Substitutions in an antibody Fv modelled against acyl carrier protein

The target is acyl carrier protein from Gammaproteobacteria.

Target sequence: MNSYEQSYQQTLQQLKEKLIELFELEEAELVADARLYQDLDIDSIDTVDLMVELKKHIGKDLSPKLFKDARTIDDVVKIIVEI

Starting Fv, with each chain numbered sequentially: VH: QVQLVQSGAEVKKPGSSVKVSCKASGGKFNVDDISWVRQAPGQGLEWMGGITSSDGTANYAQKFQGRVTITADESTSTAYMELSSLRSEDTAVYYCARLLYRIRKDSGTPIIALTIWGQGTTVTVSS VL: QSALTQPASVSASPGQSITISCTGTSSNNGGYTGVSWYQQHPGKAPKLLIFDVSRRSSGVSHRFSGSKSGNTASLTISGLQAEDEADYYCSSEASSGALVFGTGTKVTVL

Predicted complex (target, then binder):
Amino acid sequence: MNSYEQSYQQTLQQLKEKLIELFELEEAELVADARLYQDLDIDSIDTVDLMVELKKHIGKDLSPKLFKDARTIDDVVKIIVEI
Amino acid sequence: QVQLVQSGAEVKKPGSSVKVSCKASGGKFNVDDISWVRQAPGQGLEWMGGITSSDGTANYAQKFQGRVTITADESTSTAYMELSSLRSEDTAVYYCARLLYRIRKDSGTPIIALTIWGQGTTVTVSS
Amino acid sequence: QSALTQPASVSASPGQSITISCTGTSSNNGGYTGVSWYQQHPGKAPKLLIFDVSRRSSGVSHRFSGSKSGNTASLTISGLQAEDEADYYCSSEASSGALVFGTGTKVTVL
Repeated sequence: MNSYEQSYQQTLQQLKEKLIELFELEEAELVADARLYQDLDIDSIDTVDLMVELKKHIGKDLSPKLFKDARTIDDVVKIIVEI
Repeated sequence: QVQLVQSGAEVKKPGSSVKVSCKASGGKFNVDDISWVRQAPGQGLEWMGGITSSDGTANYAQKFQGRVTITADESTSTAYMELSSLRSEDTAVYYCARLLYRIRKDSGTPIIALTIWGQGTTVTVSS
Repeated sequence: QSALTQPASVSASPGQSITISCTGTSSNNGGYTGVSWYQQHPGKAPKLLIFDVSRRSSGVSHRFSGSKSGNTASLTISGLQAEDEADYYCSSEASSGALVFGTGTKVTVL
């Protein structure tokens, strides 16, 4: 597993843990292609709350503006990894 | 990380009752979304009933109506299934499982699945 | 409540692909919306493989795939391996809040 893939998996795991904590979601449904709004009922306000909480555990600037066009879990993880 | 841990095996006489517990551990969990499924030796899976979070009411398979009571205690994160008037045919492994029930925003169709399963509780009913 | 219909058994050699059907009626929603699939090894609890017809649960091998046509859902296992030898069950919503399981399929790896 290369360095990017390791960062992706670590970030994915951190994101999934926070999603479960904040929105009472099931790990089984947190698949990469799951759509934040349509599948998981996570809207833009929820995304802001998620980034605020996730920032406490990830040492990166998770400005909500960076996630404006994110639609899936995969989108969010890729954005975080590339910061 | 979240686990469902069930109470231990039981040996019961016909006509008695059994109450099986199912405790969530290792995470935050809404016990109102628990289904109960049983499996007789060598047989398939059979849904018995469950509790839904929408109104907290229990829903039972017709076969078990009147003999099964499903309850939950949120303060202890524990669900219970009680089966009364036991018969030898009730000999089975009893599972609790977390019900995922989610309505899609774009289509209105449900997503339904049993996502986390307890280890099972063997109940033996013998004369 | 009628069970969803599955073949009793399916067998194939390692490396081959198999398909397990799950057929319901329009009244019990079997096989055409919201179908999930479970794997059960002997003496163990079932494990969720596929939900929402075709979505793999987290951590499930890409060798498992689901599809649907009409009232029939299908689970396909490609590249069959010895550890795939297990019982497989489909499930769907029968009526408001009630679940129904398929009759179960024993997969044997030859």

All structures and outcomes here are computed predictions, and none is a laboratory measurement.

Step 1 substitutes K to R at heavy position 105 (CDR-H3) and S to P at light position 96 (CDR-L3), and outperforms the starting design in silico. K105 lies against target Y37, Q38 and D41, whereas R105 keeps the D41 salt bridge and adds bridges to D43 and D46. Arginine's broad charged group plausibly suits this acidic patch, though P96, which stays off the target, may also contribute. This variant becomes the parent sequence.

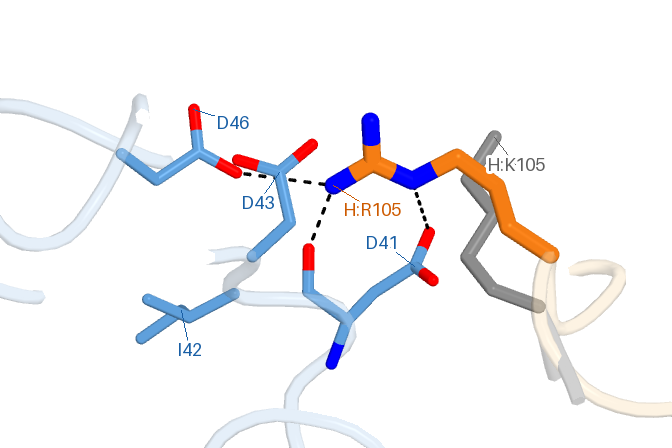
Heavy K to R at position 105 near target D41, D43 and D46, with the old side chain gray (overlaid on the new pose), the new one orange and target residues blue. The close-ups each come from a single predicted structure, whose polar contacts are dashed; the text follows the consensus of the predictions, so the two can differ.

Step 2 combines R to F at heavy position 105 with S to I at light position 58 (CDR-L2). It underperforms the parent sequence. Phenylalanine keeps a backbone hydrogen bond to target D41 but cannot form salt bridges, and I58 loses serine's backbone hydrogen bond to target A28. Either loss could matter.

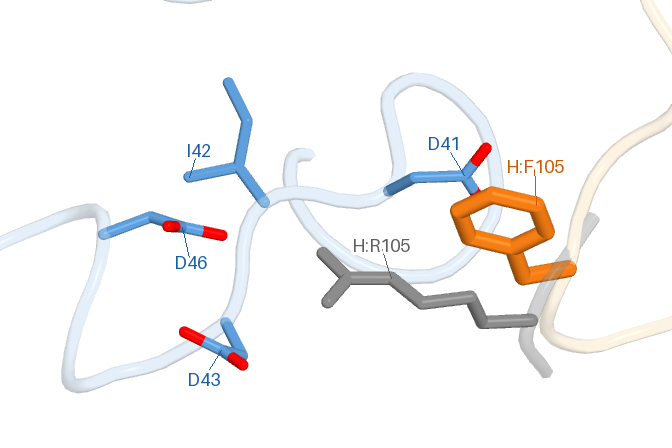
Heavy R to F at position 105, with target D41, D43 and D46.

In step 3, I to N at heavy position 103 (CDR-H3) and R to Y at light position 56 (CDR-L2) together underperform by a wide margin. The variant has no reliable modelled placement. Both original residues only graze the target, so their contacts do not explain this.

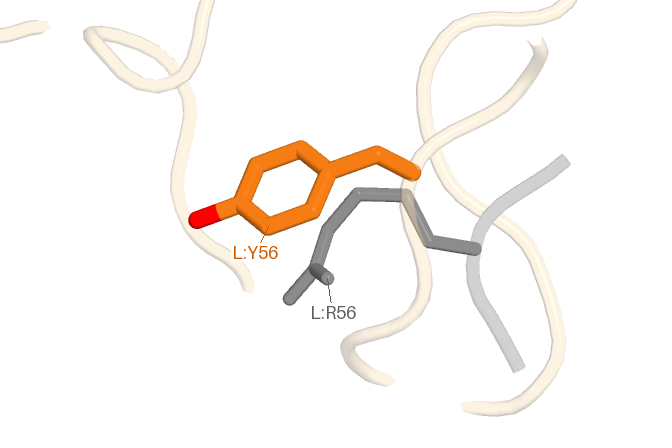
Light R to Y at position 56, with no target residue near enough to draw.

Step 4 makes three heavy substitutions, V to I at position 31 (CDR-H1), S to K at position 54 (CDR-H2) and D to S at position 106 (CDR-H3), and outperforms the parent sequence. Positions 31 and 54 make no lasting target contact, and S106 rests on target Y37 as the aspartate did. Shedding negative charge near an acidic surface may help, but no substitution is isolated. All three are carried forward.

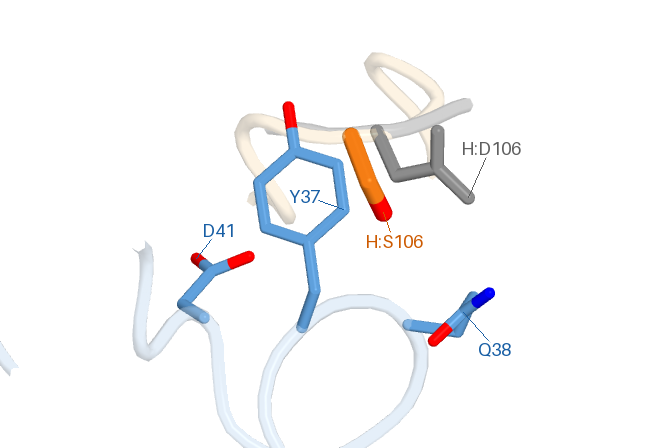
Heavy D to S at position 106, with target Y37, Q38 and D41.

With R to Y at heavy position 105 and S to V at light position 57 (CDR-L2), step 5 underperforms in silico. Tyrosine preserves the hydrogen bonds to target D41 but gives up the salt bridges to D43 and D46. Light position 57 remains peripheral, although neighbouring S58 loses its contact with target A28.

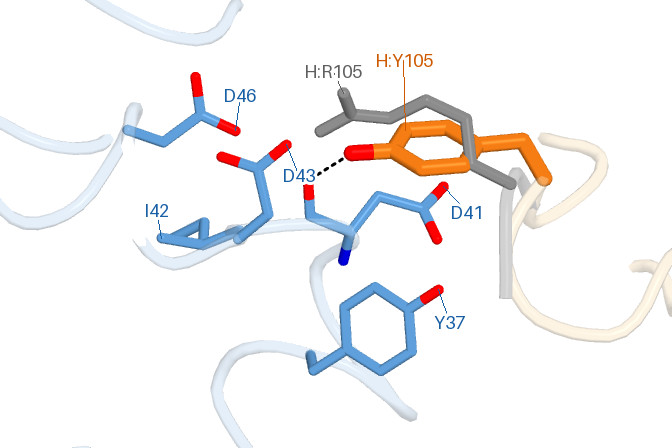
Heavy R to Y at position 105, with target Y37, D41, D43 and D46.

Step 6 introduces R to S at heavy position 98 and T to M at heavy position 115, both in CDR-H3, plus S to N at light position 58. The combination underperforms. Target E26 loses both its salt bridge with R98 and its hydrogen bond with T115, a likely cost. M115 lies against target A28 and E29, while N58 retains the backbone bond to A28.

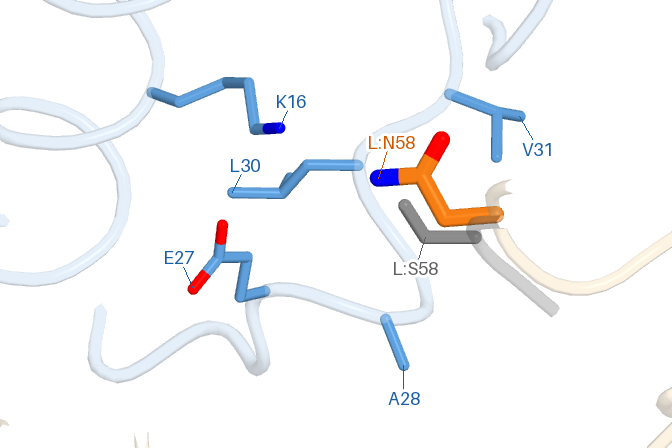
Light S to N at position 58, with target E27, A28 and V31.

Step 7 changes heavy R to Y at position 98, R to H at position 105 and S to T at position 106, and underperforms the parent sequence. Y98 hydrogen-bonds to target E26 and T106 to target D41, but the salt bridges from positions 98 and 105 disappear. The neutral bonds apparently do not compensate.

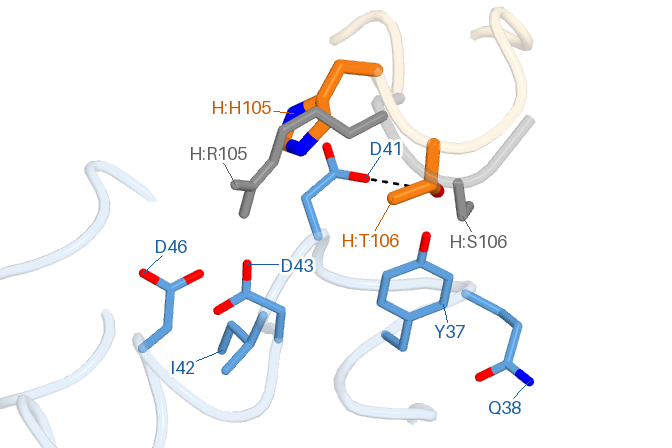
Heavy R to H at position 105 and S to T at position 106, with target Y37, D41, D43 and D46.

Step 8 pairs R to I at heavy position 98 with L to R at heavy position 100 (CDR-H3). It underperforms severely, and no dependable complex is predicted. Isoleucine cannot pair with the charge of target E26, and arginine may fit poorly where leucine lay against E26 and E29.

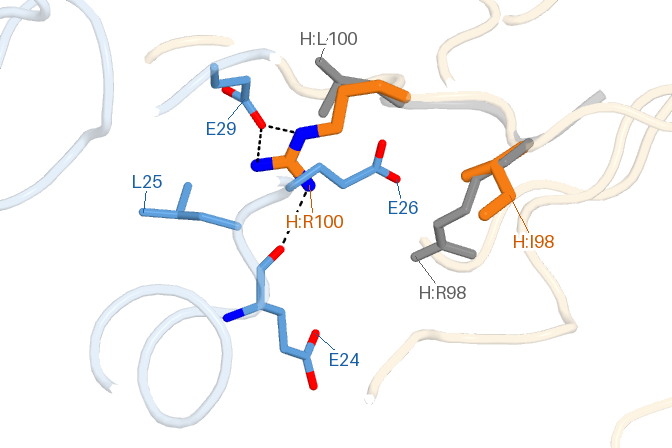
Heavy R to I at position 98 and L to R at position 100, with target L25, E26 and E29.

Step 9 brings together R to Q at heavy position 102 (CDR-H3), R to K at heavy position 105 and F to V at light framework position 51. This variant also underperforms greatly, with its placement left uncertain. In the parent sequence, R102 forms a salt bridge with target E29 and F51 lies against the same residue. Removing both the charge and the ring may leave E29 unsupported.

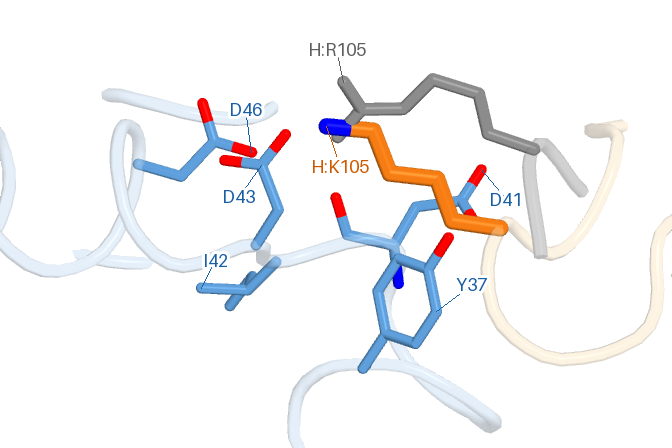
Heavy R to K at position 105, overlaid on the parent pose, with target D41, D43 and D46.

In step 10, heavy R to K at position 105 and T to V at position 115 outperform the parent sequence by a wide margin. The restored lysine stays against target D41, held by a backbone hydrogen bond, without bridging to D43 or D46. Those bridges thus appear dispensable here. V115 trades threonine's hydrogen bond to target E26 for nonpolar contact with it, while still touching A28. Valine has a similar shape and may pack better, but its share of the gain is not isolated. Both substitutions enter the parent sequence.

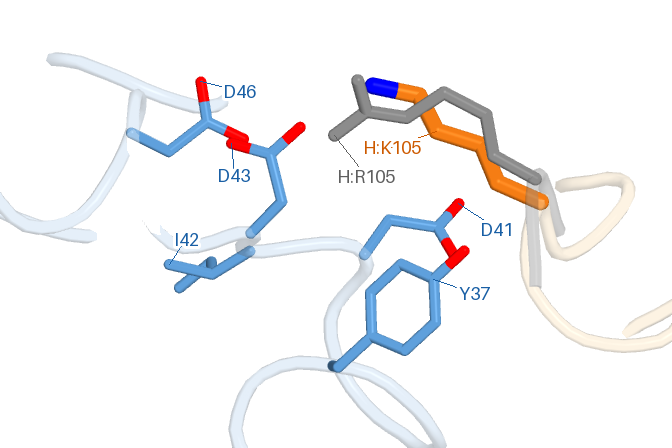
Heavy R to K at position 105, with target Y37, D41, D43 and D46.

Step 11 substitutes I to L at heavy position 103 and, in light CDR-L2, R to E at position 55 and R to K at position 56. It strongly underperforms. R55 forms a salt bridge with target D39 and a hydrogen bond to the E29 backbone, whereas E55 loses both and sits near the negative D33. This charge reversal is the likeliest cause, since the other two positions remain marginal.

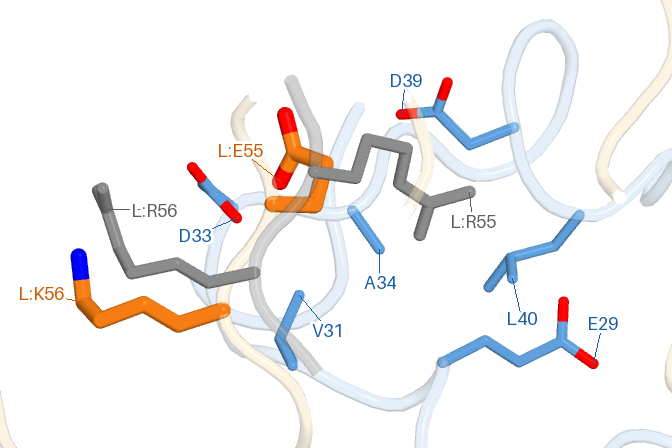
Light R to E at position 55 and R to K at position 56, with target E29, V31, D33 and D39.

For step 12, L to N at heavy position 100 and S to G at light position 58 give a variant that underperforms markedly. Asparagine replaces leucine's packing on target E29 with a hydrogen bond. Glycine keeps the backbone bond to target A28 but no longer packs against it. Close nonpolar contact may be worth more here than an added polar bond.

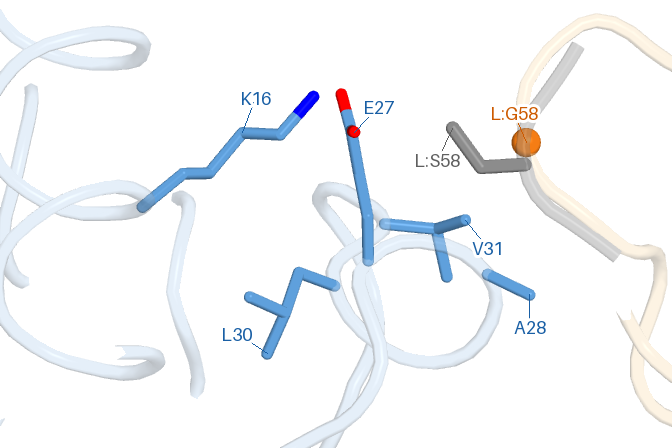
Light S to G at position 58, with target K16, E27, A28 and V31.

Step 13, with heavy I to K at position 103 and S to E at position 106, underperforms in silico. Position 103 still only brushes target D41, and position 106 still rests on Y37, so the contacts offer little explanation. Returning a negative charge to position 106 may be unfavorable, consistent with step 4.

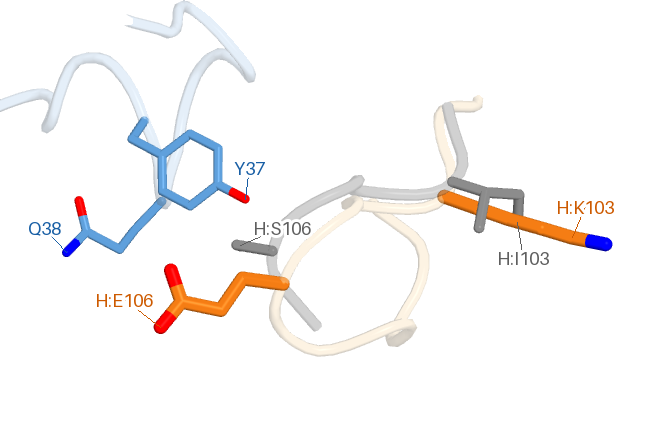
Heavy I to K at position 103 and S to E at position 106, with target Y37 and Q38.

Step 14 combines R to K at heavy position 98 with F to G at light position 51, and underperforms by a large margin. Lysine preserves the salt bridge to target E26. Glycine, however, loses the ring's contact with target E29, and light R55 loses its hydrogen bond to that residue's backbone. The missing phenylalanine is the more plausible cause.

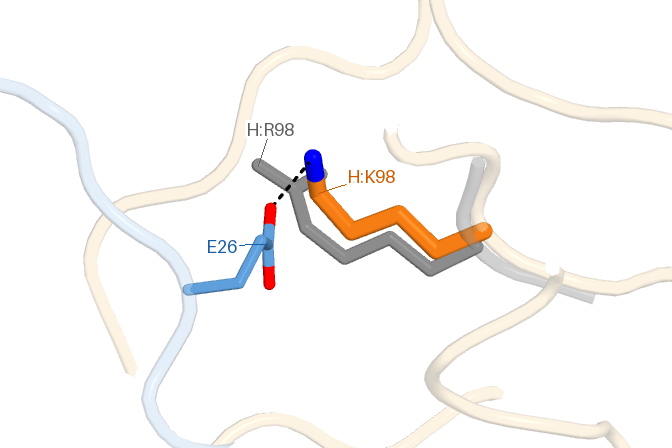
Heavy R to K at position 98, with target E26.

In step 15, heavy R to M at position 98 and R to H at position 104 (CDR-H3) substantially underperform the parent sequence. H104 touches target D39 and hydrogen-bonds to D41, engaging more closely than arginine did. M98 and heavy V115 both lose contact with target E26, however, which probably outweighs those additions.

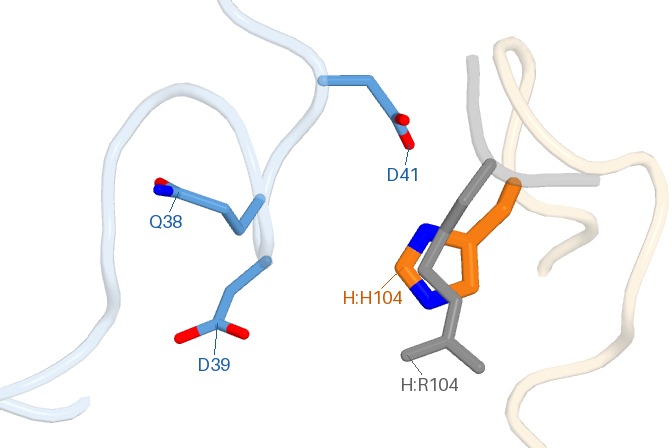
Heavy R to H at position 104, with target Q38, D39 and D41.

Step 16 changes heavy R to P at position 102 and S to A at position 106. The variant underperforms sharply and yields no credible binding arrangement. R102 in the parent sequence bridges to target E29 and D41 and hydrogen-bonds to the D39 backbone. Proline can do none of this and may distort the loop, while alanine is a milder change beside target Y37.

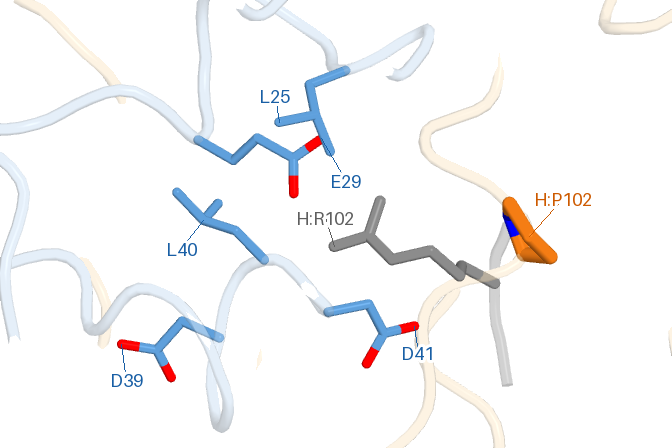
Heavy R to P at position 102, overlaid on the parent pose, with target E29, D39 and D41.

Step 17 substitutes R to E at both heavy position 98 and light position 56, and underperforms greatly. E98 still lies against target E26, so a salt bridge becomes a pairing of like charges, presumably repulsive. Light E56 remains at the fringe, near target A28 and V31.

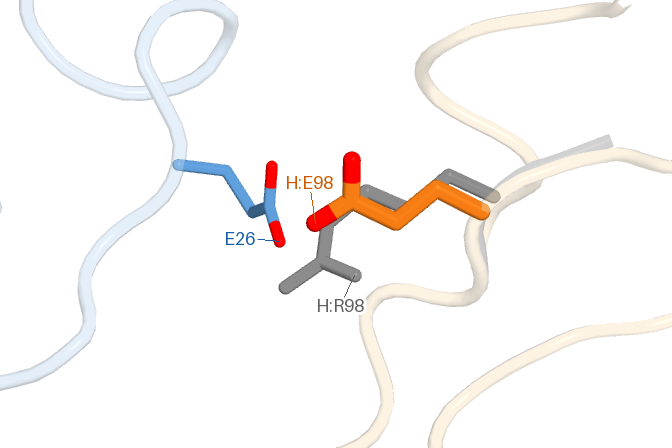
Heavy R to E at position 98, with target E26.

The best design is that of step 10, which far outperforms the starting design in silico and has a confidently predicted interface. It carries heavy I31, K54, S106 and V115 and light P96, with heavy position 105 back at its original lysine.

Final sequence: VH: QVQLVQSGAEVKKPGSSVKVSCKASGGKFNIDDISWVRQAPGQGLEWMGGITSKDGTANYAQKFQGRVTITADESTSTAYMELSSLRSEDTAVYYCARLLYRIRKSSGTPIIALVIWGQGTTVTVSS VL: QSALTQPASVSASPGQSITISCTGTSSNNGGYTGVSWYQQHPGKAPKLLIFDVSRRSSGVSHRFSGSKSGNTASLTISGLQAEDEADYYCSSEASPGALVFGTGTKVTVL

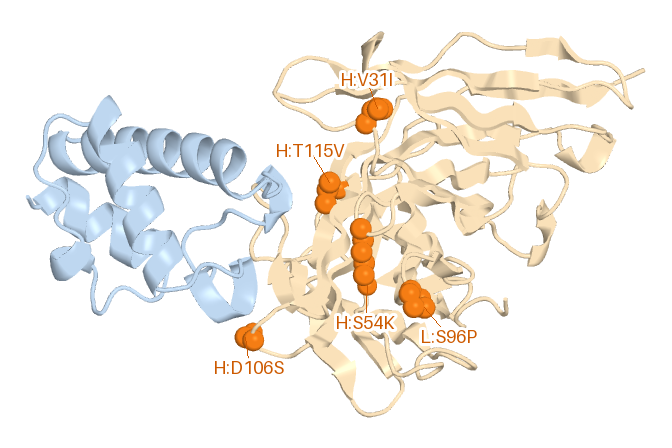
The whole final complex, with the target pale blue, the binder pale orange and side chains that differ from the start as orange spheres.

The predictions favor a binder that meets this target's acidic surface with well-placed positive charges: heavy R98 at target E26, heavy R102 at E29 and D41, and light R55 at D39. Nonpolar contact accompanies them, from heavy L100 on target E26 and E29, heavy V115 on E26 and A28, and the light F51 ring on E29. Lysine or arginine suits heavy position 105 beside target D41, and small polar serine suits heavy position 106 against Y37 and light position 58 against A28.

The predictions disfavor acidic residues at heavy positions 98 and 106 or light position 55, neutral replacements for the bridging arginines, aromatic rings at heavy position 105, polar or charged residues at heavy position 100, and small residues at light position 51. Because every step changes several residues, these preferences remain inferences from combinations.